# Tuning a minibinder against a Nocardiopsis Mce-associated membrane protein

The target, an Mce-associated membrane protein from Nocardiopsis (possibly a single domain of it): MAVTGCATDVSDPVSEPTRTPPALAAPASPSPEELALDAYRGMWGVVVEGSHEGAVGHPDLEEYASGQALELTTAMLHGAVATGEPATDPEVVDSDLTGSPATVSVEDCVDDSTWVVEDENEGMEGGSRLVAATVVANDGEWRVDDLWLESYGSC

The starting minibinder, 82 residues long: MSEERIREFARELARPVGEMEPPDPGDLEERARREARVAEALDRFIERYPEATDEEIEQAIRSFRRQNPAAALAAARRLAAR

Here is the predicted structure of the unmutated complex.
């Protein structure tokens, strides 16, 4: 039957698309780079949560950040209330997994225009800017240790 | 203080960041040098405008905090340490 020829529309039934992918082998253990990205995203999650609550610092930052990054993100939570959240799309740009500590370098073009802080009105709204982060592992715990935010318009 | 002085202060604090390449991740010495330059800029501002109160300086720091959180943190720390 010519219907079998229409079965070449099986491109439509991607419902079984690579259901046999080696996904089981891949997700058994996240890579160092995935763990680093999770720490970076977790850090932003706590900053955003704290900002919605008007927090001054936030105890959960220590789960995702250390060193200069912890100091900076703590200072970003200074009691002002915000709504929304920044749009992030971080990318690993370098890894040094043989160092002590192991490090992963992350870059992110963060657009925080929809993250509106009620108490900050110094003539500039949010926007897009490059964020560079160094994520380090200590005893298998990945935390953002260094955080650098470029000027708005840097991306 | 006047709006123009606040803008000049913010520019002086932002200059160490805006004139420099992004630091290598984990380069603590370069980060410390940049923070020191911000602290020096704060010191110069205070020397030039000794009548500025801590509240006025904190207001100036807040005016650029969103734009440059690292510089704002360094300036706030320097102010507190004085």
């Amino acid at each position: 039957m010519a219907v079998t020829g229409c079965a070449t529309d099986v491109s439509d039934p991607v419902s079984e698309p690579t259901r046999t992918p080696p996904a089981l082998a891949a997700p058994a253990s996240p890579s160092p780079e995935e763990l680093a990205l999770d720490a970076y995203r977790g850090m932003w999650g706590v900053v955003v949560e704290g900002s919605h609550e008007g927090a001054v610092g936030h105890p959960d930052l220590e789960e995702y950040a250390s060193g200069q990054a912890l100091e900076l993100t703590t200072a970003m939570l200074h009691g002002a209330v915000a709504t929304g959240e920044p749009a992030t799309d971080p990318e690993v740009v370098d890894s040094d997994l043989t160092g002590s500590p192991a490090t992963v370098s992350v870059e992110d073009c963060v657009d925080d225009s929809t993250w509106v802080v009620e108490d900050e009105n110094e003539g500039m709204e949010g926007g897009s800017r490059l964020v560079a982060a160094t994520v380090v592992a200590n005893d298998g715990e990945w935390r953002v240790d260094d955080l650098w935010l470029e000027s708005y318009g840097s991306c | 203080m006047s709006e123009e002085r606040i803008r000049e202060f913010a520019r002086e604090l932002a200059r160490p960041v805006g004139e420099m390449e992004p630091p290598d991740p984990g380069d603590l010495e370069e980060r410390a040098r940049r923070e020191a330059r911000v602290a020096e800029a704060l010191d110069r501002f205070i020397e030039r405008y000794p009548e500025a109160t801590d509240e006025e300086i904190e207001q100036a720091i807040r005016s650029f905090r969103r734009q440059n959180p690292a510089a704002a943190l360094a300036a706030a720390r320097r102010l507190a340490a004085r």

The site centered on a target strand carrying Asp146 and Trp148, met by the binder's first two helices and the loop between them. Binder helix 3 reached target His78 and a region around Asp112, Trp115 and Arg129, while helix 4 lay against the target helix bearing Glu71 and Leu72. All structures and binding outcomes here were predicted by computer rather than measured. Every mutation was made in the binder, on the running best, which at first was the starting design.

## Variant 1: Arg31Leu and Arg65Trp

Relative to the running best, Arg31Leu with Arg65Trp made the predicted interaction weaker. Arg31 had formed a salt bridge with target Asp146, and Arg65 a hydrogen bond with target His78. Leucine cannot pair with a carboxylate, a plausible cost, but the variant could not be placed reliably and neither mutation could be blamed alone. Both were dropped.

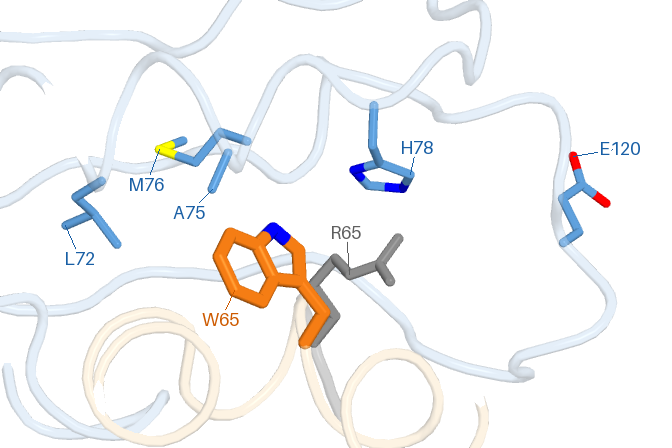
Arg65Trp, with the old side chain gray, the new one orange, and target Leu72, Ala75, Met76, His78 and Glu120 blue. In every panel, a dashed line is a polar contact in that particular model; only those that persist from model to model count as bonds in the text.

## Variant 2: Arg66His

With Arg66His, predicted binding went down sharply. Arg66 had made a salt bridge with target Asp112 and hydrogen bonds to target Tyr152 and the backbone of Asp112 and Trp115. No trustworthy pose emerged for the variant, but a short, rigid histidine may be unable to follow arginine's path. Arginine stayed.

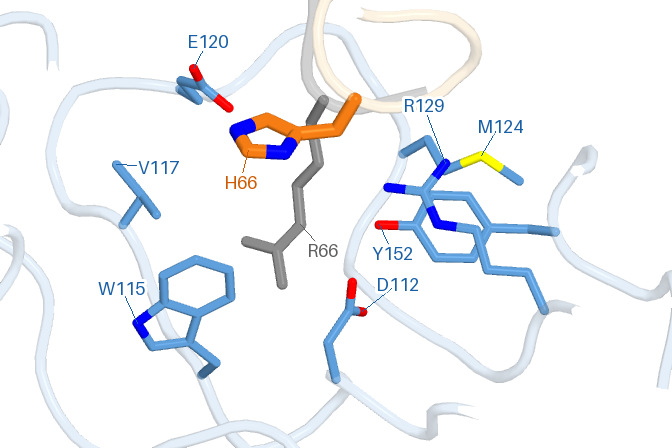
Arg66His laid onto the earlier pose, near target Asp112, Trp115 and Tyr152.

## Variant 3: Ala70Asn

Ala70Asn raised the binder's predicted affinity. Alanine, in helix 4, had only grazed target Leu72. Asparagine hydrogen-bonded to the backbone of target Leu147 and Leu149 and rested against Trp148, suggesting that its small amide suited the strand's exposed backbone. The pose also shifted, bringing binder Arg31 onto target Trp148 and taking binder Pro23 off it. This became the running best.

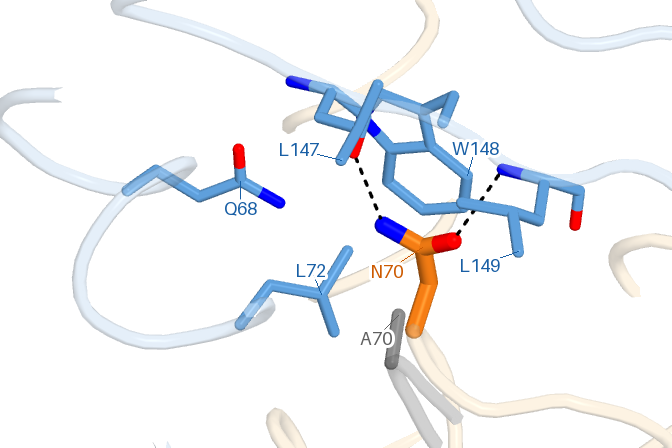
Ala70Asn beside target Leu72, Leu147, Trp148 and Leu149.

## Variant 4: Arg34Trp and Arg62Phe

The computed effect of Arg34Trp with Arg62Phe was highly favorable for binding. In helix 2, Trp34 gave up arginine's salt bridge to target Glu150 but kept its packing with Trp148. In helix 3, Phe62 met target His78, where arginine had found no lasting partner. Binder Pro23 and Pro25 also settled onto target Trp148. Broad rings probably suited these aromatic surfaces, although the contributions were not separated. Both mutations were carried forward.

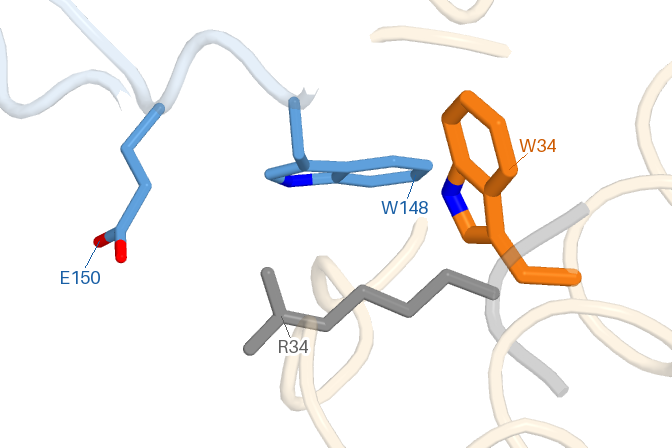
Arg34Trp with target Trp148 and Glu150.

## Variant 5: Leu73Gly

Compared with the running best, Leu73Gly made the modelled interaction much weaker. Leucine had covered Glu71 and Leu72 on the target helix. Glycine lost that packing, and binder Asn70 lost its bond to target Leu147. Removing a hydrophobic side chain likely left a gap, and glycine may also have loosened helix 4. Leucine was retained.

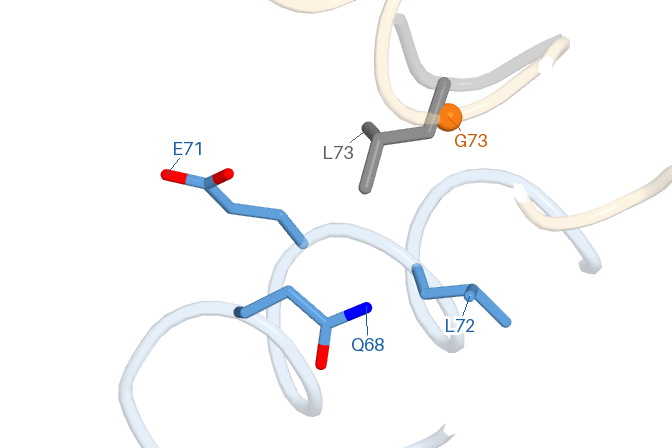
Leu73Gly opposite target Gln68, Glu71 and Leu72.

## Variant 6: Glu3Lys and Asn68Tyr

Predicted binding went up with Glu3Lys and Asn68Tyr. Position 3, in helix 1, had no stable contact before or after. The loop residue Asn68 had brushed target Arg129, whereas tyrosine engaged nothing consistently, and binder Asn70 lost its bond to target Leu147. The contacts did not explain the gain. Both mutations joined the running best.

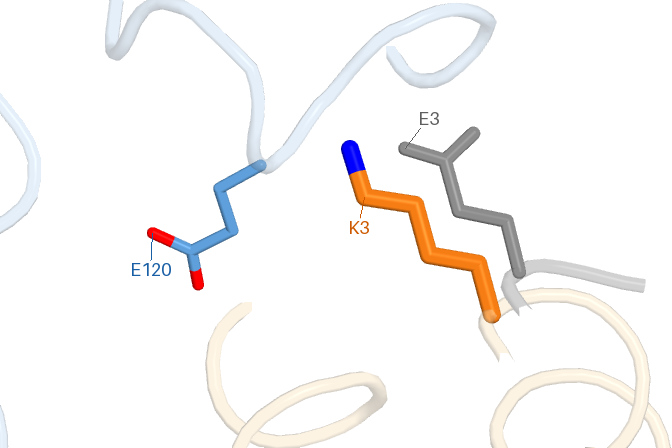
Glu3Lys, shown with target Glu120.

## Variant 7: Arg31Val and Asn70Phe

Together, Arg31Val and Asn70Phe greatly lowered expected affinity. Arg31 had paired with target Asp146, Asn70 had bonded to the backbone of target Leu149, and both had touched Trp148. The variant had no dependable pose. Neither new side chain can form hydrogen bonds, so lost polar anchoring at either position could have been responsible. Neither was kept.

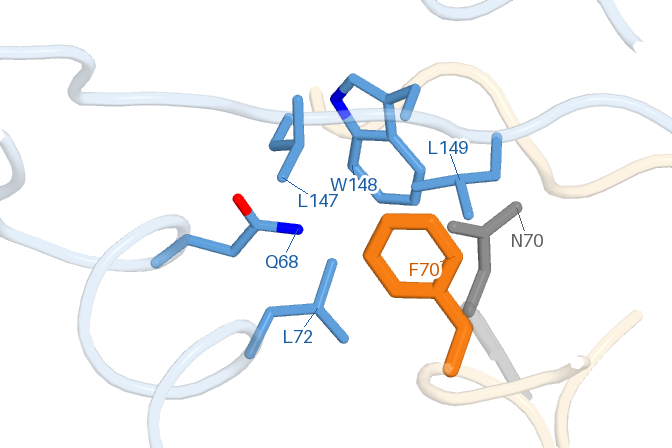
Asn70Phe near target Leu147, Trp148 and Leu149.

## Variant 8: Arg66Lys

The predicted effect of Arg66Lys was roughly neutral for binding. Lysine preserved the salt bridge with target Asp112 and the bonds to the backbone of Asp112 and Trp115. Another long, flexible side chain could apparently do much the same job as arginine. The running best kept Arg66.

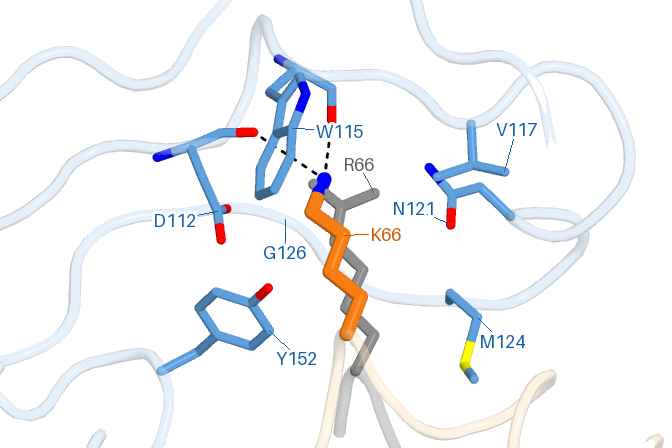
Arg66Lys among target Asp112, Trp115, Val117 and Tyr152.

## Variant 9: Pro23Ile and Trp34Ile

Relative to the running best, Pro23Ile with Trp34Ile weakened the predicted interaction. Both positions still lay against target Trp148, but binder Pro25 left target Glu150. New hydrogen bonds, including one from binder Glu21 to target Ser151, did not compensate. Losing either proline's rigidity in the loop or tryptophan's broad face might have mattered. The pair was discarded.

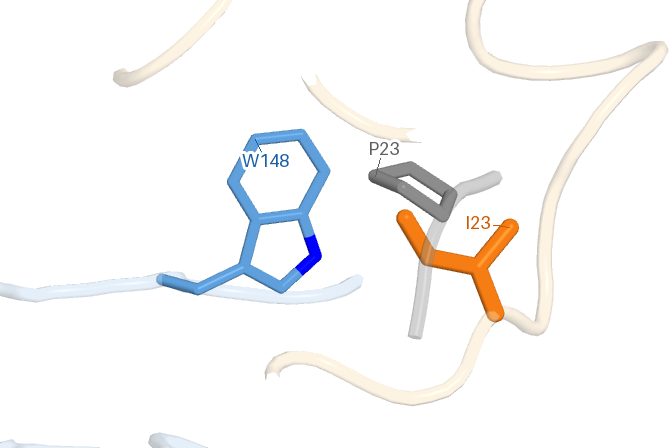
Pro23Ile beside target Trp148, with the old binder laid onto the new pose.

## Variant 10: Arg65Ala and Arg66Glu

With Arg65Ala and Arg66Glu, computed binding stayed about where it was. Ala65 lost arginine's contacts with target Ala75, His78 and Glu120. Glu66 gave up the salt bridge to target Asp112, but hydrogen-bonded to Asn121 and kept its own backbone bond to Arg129. Binder Asn70 also regained its bond to target Leu147. The new bonds may have offset the losses, and positive charge at 66 was evidently dispensable in this pairing. The running best was unchanged.

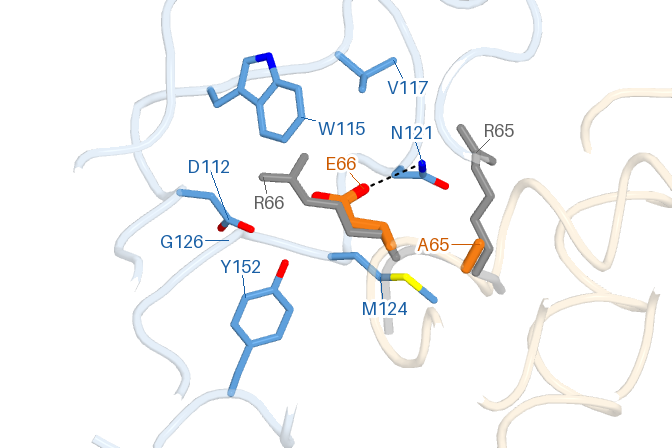
Arg66Glu and Arg65Ala with target Asp112, Trp115 and Asn121.

## Variant 11: Phe45Leu, Arg66Lys and Ala76Leu

Phe45Leu, Arg66Lys and Ala76Leu together raised modelled affinity. Position 45, in helix 2, remained without a steady target partner, and Leu76, in helix 4, just reached target Ala75. Lys66 held the bonds to target Asp112 and Trp115 and packed against Val117. Nearby, binder Phe62 gained contact with target Ala75, and binder Arg65 with target Met76. Since Arg66Lys alone had been neutral, the gain presumably involved one or both leucines. All three were carried forward.

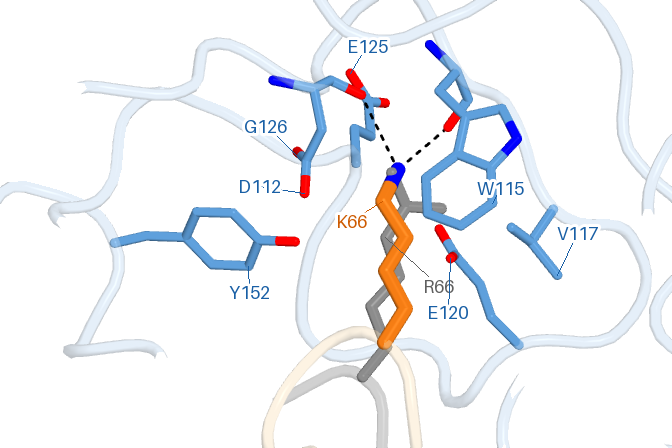
Arg66Lys near target Asp112, Trp115 and Val117.

## Variant 12: Glu35Ala

Glu35Ala was essentially neutral for predicted binding. This helix 2 glutamate had only skimmed target Trp148, and alanine made no persistent contact, so there was probably little to lose. The mutation was not adopted.

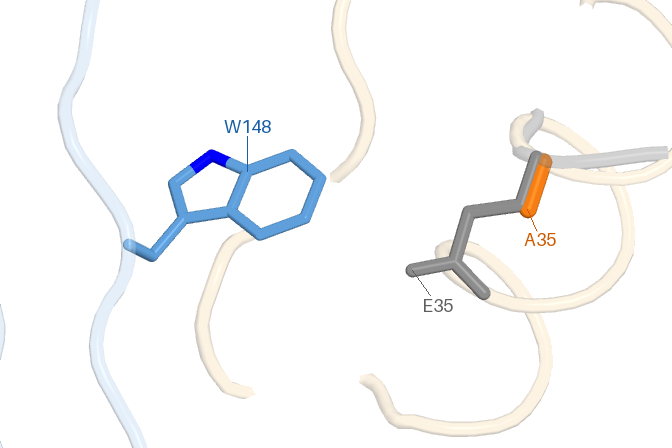
Glu35Ala with target Trp148.

## Variant 13: Phe62Tyr

Against the running best, Phe62Tyr made the predicted interaction neither appreciably stronger nor weaker. Both rings sat against target Ala75 and His78, suggesting that the ring supplied the useful surface and the hydroxyl added little. Phenylalanine stayed.

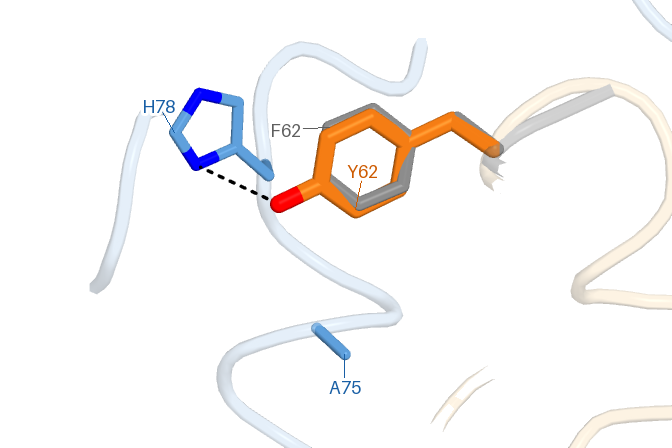
Phe62Tyr beside target Ala75 and His78.

## Variant 14: Gln67Gly and Asn70Gln

Modelled binding went down with Gln67Gly and Asn70Gln. At the end of helix 3, Gly67 kept its backbone bond to target Arg129 but lost glutamine's packing against Met124. Gln70 still bonded to target Leu149 and added packing there and at Leu72, while binder Arg65 lost bonds to target Ala75 and His78. Glycine's flexibility or the longer amide may have disturbed the fit. Both were dropped.

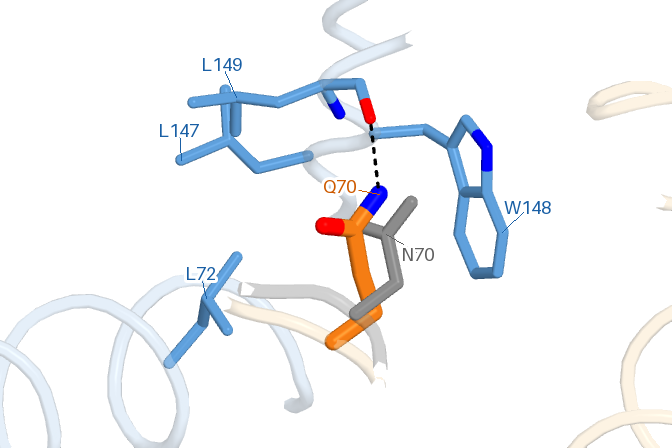
Asn70Gln with target Leu72, Trp148 and Leu149.

## Variant 15: Pro23Met, Gln67Asp and Leu73Tyr

Pro23Met, Gln67Asp and Leu73Tyr together lowered predicted affinity steeply. Met23 lost proline's contact with target Trp148, and Asp67 lost both the packing against target Met124 and the backbone bond to Arg129. Tyr73 preserved leucine's contacts and added a hydrogen bond to target Glu71. The losses pointed toward positions 23 and 67, though a cost from tyrosine's bulk could not be excluded. None was kept.

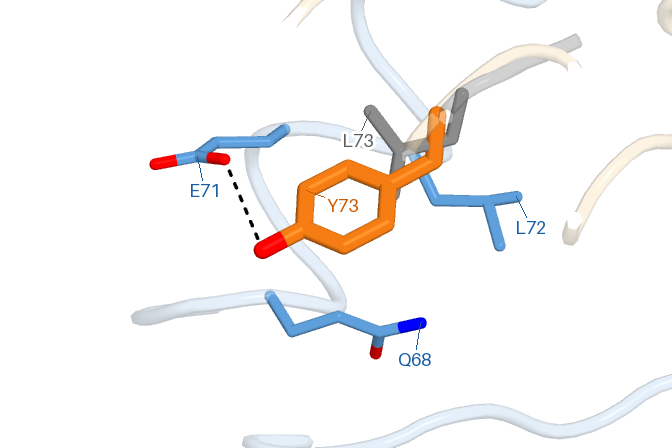
Leu73Tyr opposite target Gln68, Glu71 and Leu72.

## Variant 16: Arg11Tyr, Phe62Asp and Asn70His

The computed effect of Arg11Tyr, Phe62Asp and Asn70His was strongly unfavorable for binding. Tyr11, in helix 1, gained only a glancing contact with target Met124. Asp62 stayed on target His78, adding a backbone bond, but left Ala75. His70 kept the bond to target Leu149, while binder Arg65 lost bonds to target Met76 and His78. A charge in place of the ring at 62, or crowding at 70, could have contributed. The running best stood.

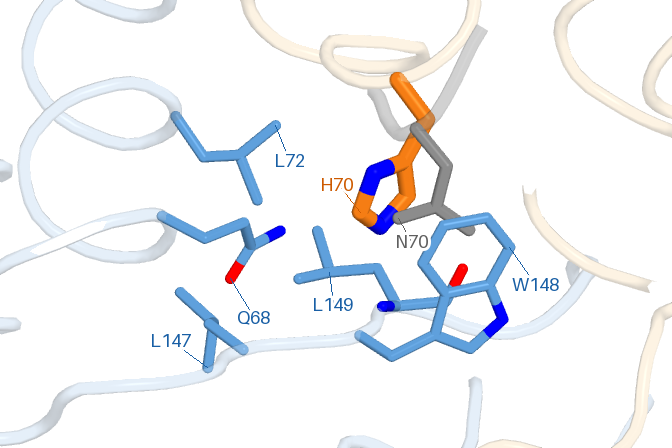
Asn70His beside target Leu72, Trp148 and Leu149.

## Variant 17: Pro16Ile and Trp34Tyr

Relative to the running best, Pro16Ile with Trp34Tyr left the predicted interaction about as strong. Position 16, in helix 1, had no lasting target contact in either form. Tyr34 rested on target Trp148 as tryptophan had, suggesting that either aromatic face could serve. Neither mutation was adopted.

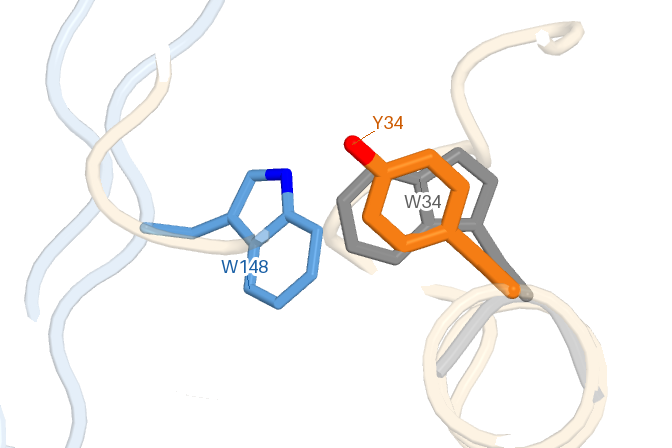
Trp34Tyr with target Trp148.

## Variant 18: Lys66Trp and Gln67Ser

With Lys66Trp and Gln67Ser, expected binding fell. Trp66 spread across target residues including Met76, Trp115, Val117 and Met124, but lost lysine's polar bonds to Asp112 and Trp115. Ser67 no longer reached target Met124, although both positions kept their backbone bonds to Arg129. A rigid ring may have fitted poorly at 66, as with histidine, but serine could also have cost something. Both were set aside.

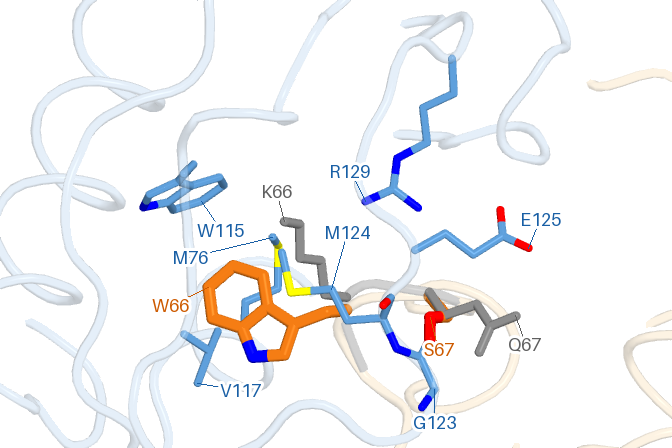
Lys66Trp and Gln67Ser among target Trp115, Val117, Met124 and Arg129.

## Variant 19: Pro23Ile

On its own, Pro23Ile lowered the binder's predicted affinity. Isoleucine lost proline's contact with target Trp148, binder Pro25 left target Glu150, and binder Arg65 lost contacts with target His78 and Ala80. Pro25 had left Glu150 in variants 9 and 15 too, suggesting that Pro23 held this loop in shape. Proline was retained.

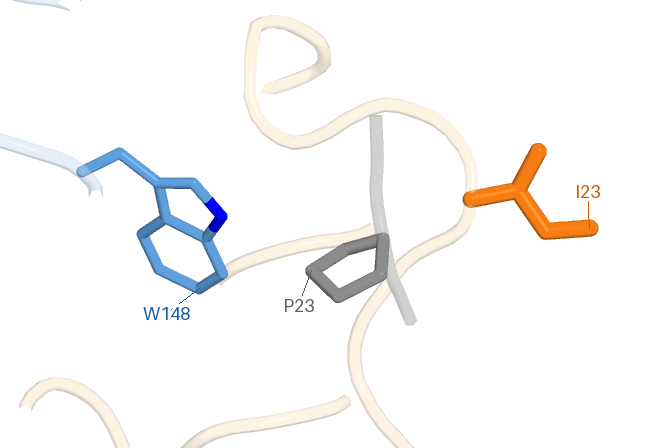
Pro23Ile near target Trp148.

## The best design and what the target favored

Variant 11 was the best overall, with predicted binding far better than that of the start. It carried Glu3Lys, Arg34Trp, Phe45Leu, Arg62Phe, Arg66Lys, Asn68Tyr, Ala70Asn and Ala76Leu.

Its sequence: MSKERIREFARELARPVGEMEPPDPGDLEERARWEARVAEALDRLIERYPEATDEEIEQAIFSFRKQYPNAALAALRRLAAR

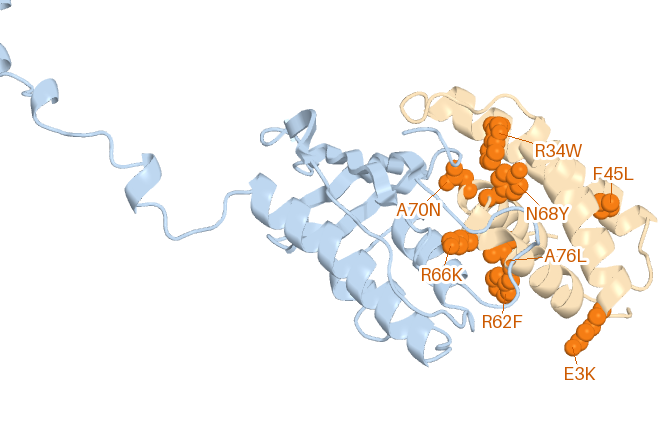
The final complex, with the target pale blue, the binder pale orange and side chains that differ from the start as orange spheres.

The predictions favored surrounding target Trp148 with binder Pro23 and Pro25, an aromatic ring at 34, and Arg31, which also paired with target Asp146. Asparagine at binder position 70, bonded to the strand's backbone, was the only gain isolated by a single mutation. Larger residues at 70 and hydrophobic ones at 31 appeared only in poorer variants, though always alongside other mutations.

Along the target helix and the loop after it, the predictions favored phenylalanine or tyrosine at binder position 62 against target Ala75 and His78, and leucine at 73 against target Leu72. Binder Pro69 and Arg77 also met this helix but were never varied. Toward target Asp112 and Arg129, binder position 66 accepted flexible, charged side chains: arginine, lysine or, together with Ala65, glutamate. That pairing also suggested that binder Arg65 was replaceable despite its contacts. Binder Gln67, against target Met124, seemed worth keeping, although it was never changed alone.

The predictions argued most directly against replacing Pro23, removing the side chain at 73 or putting histidine at 66, and more tentatively against tryptophan at 66 or aspartate at 62.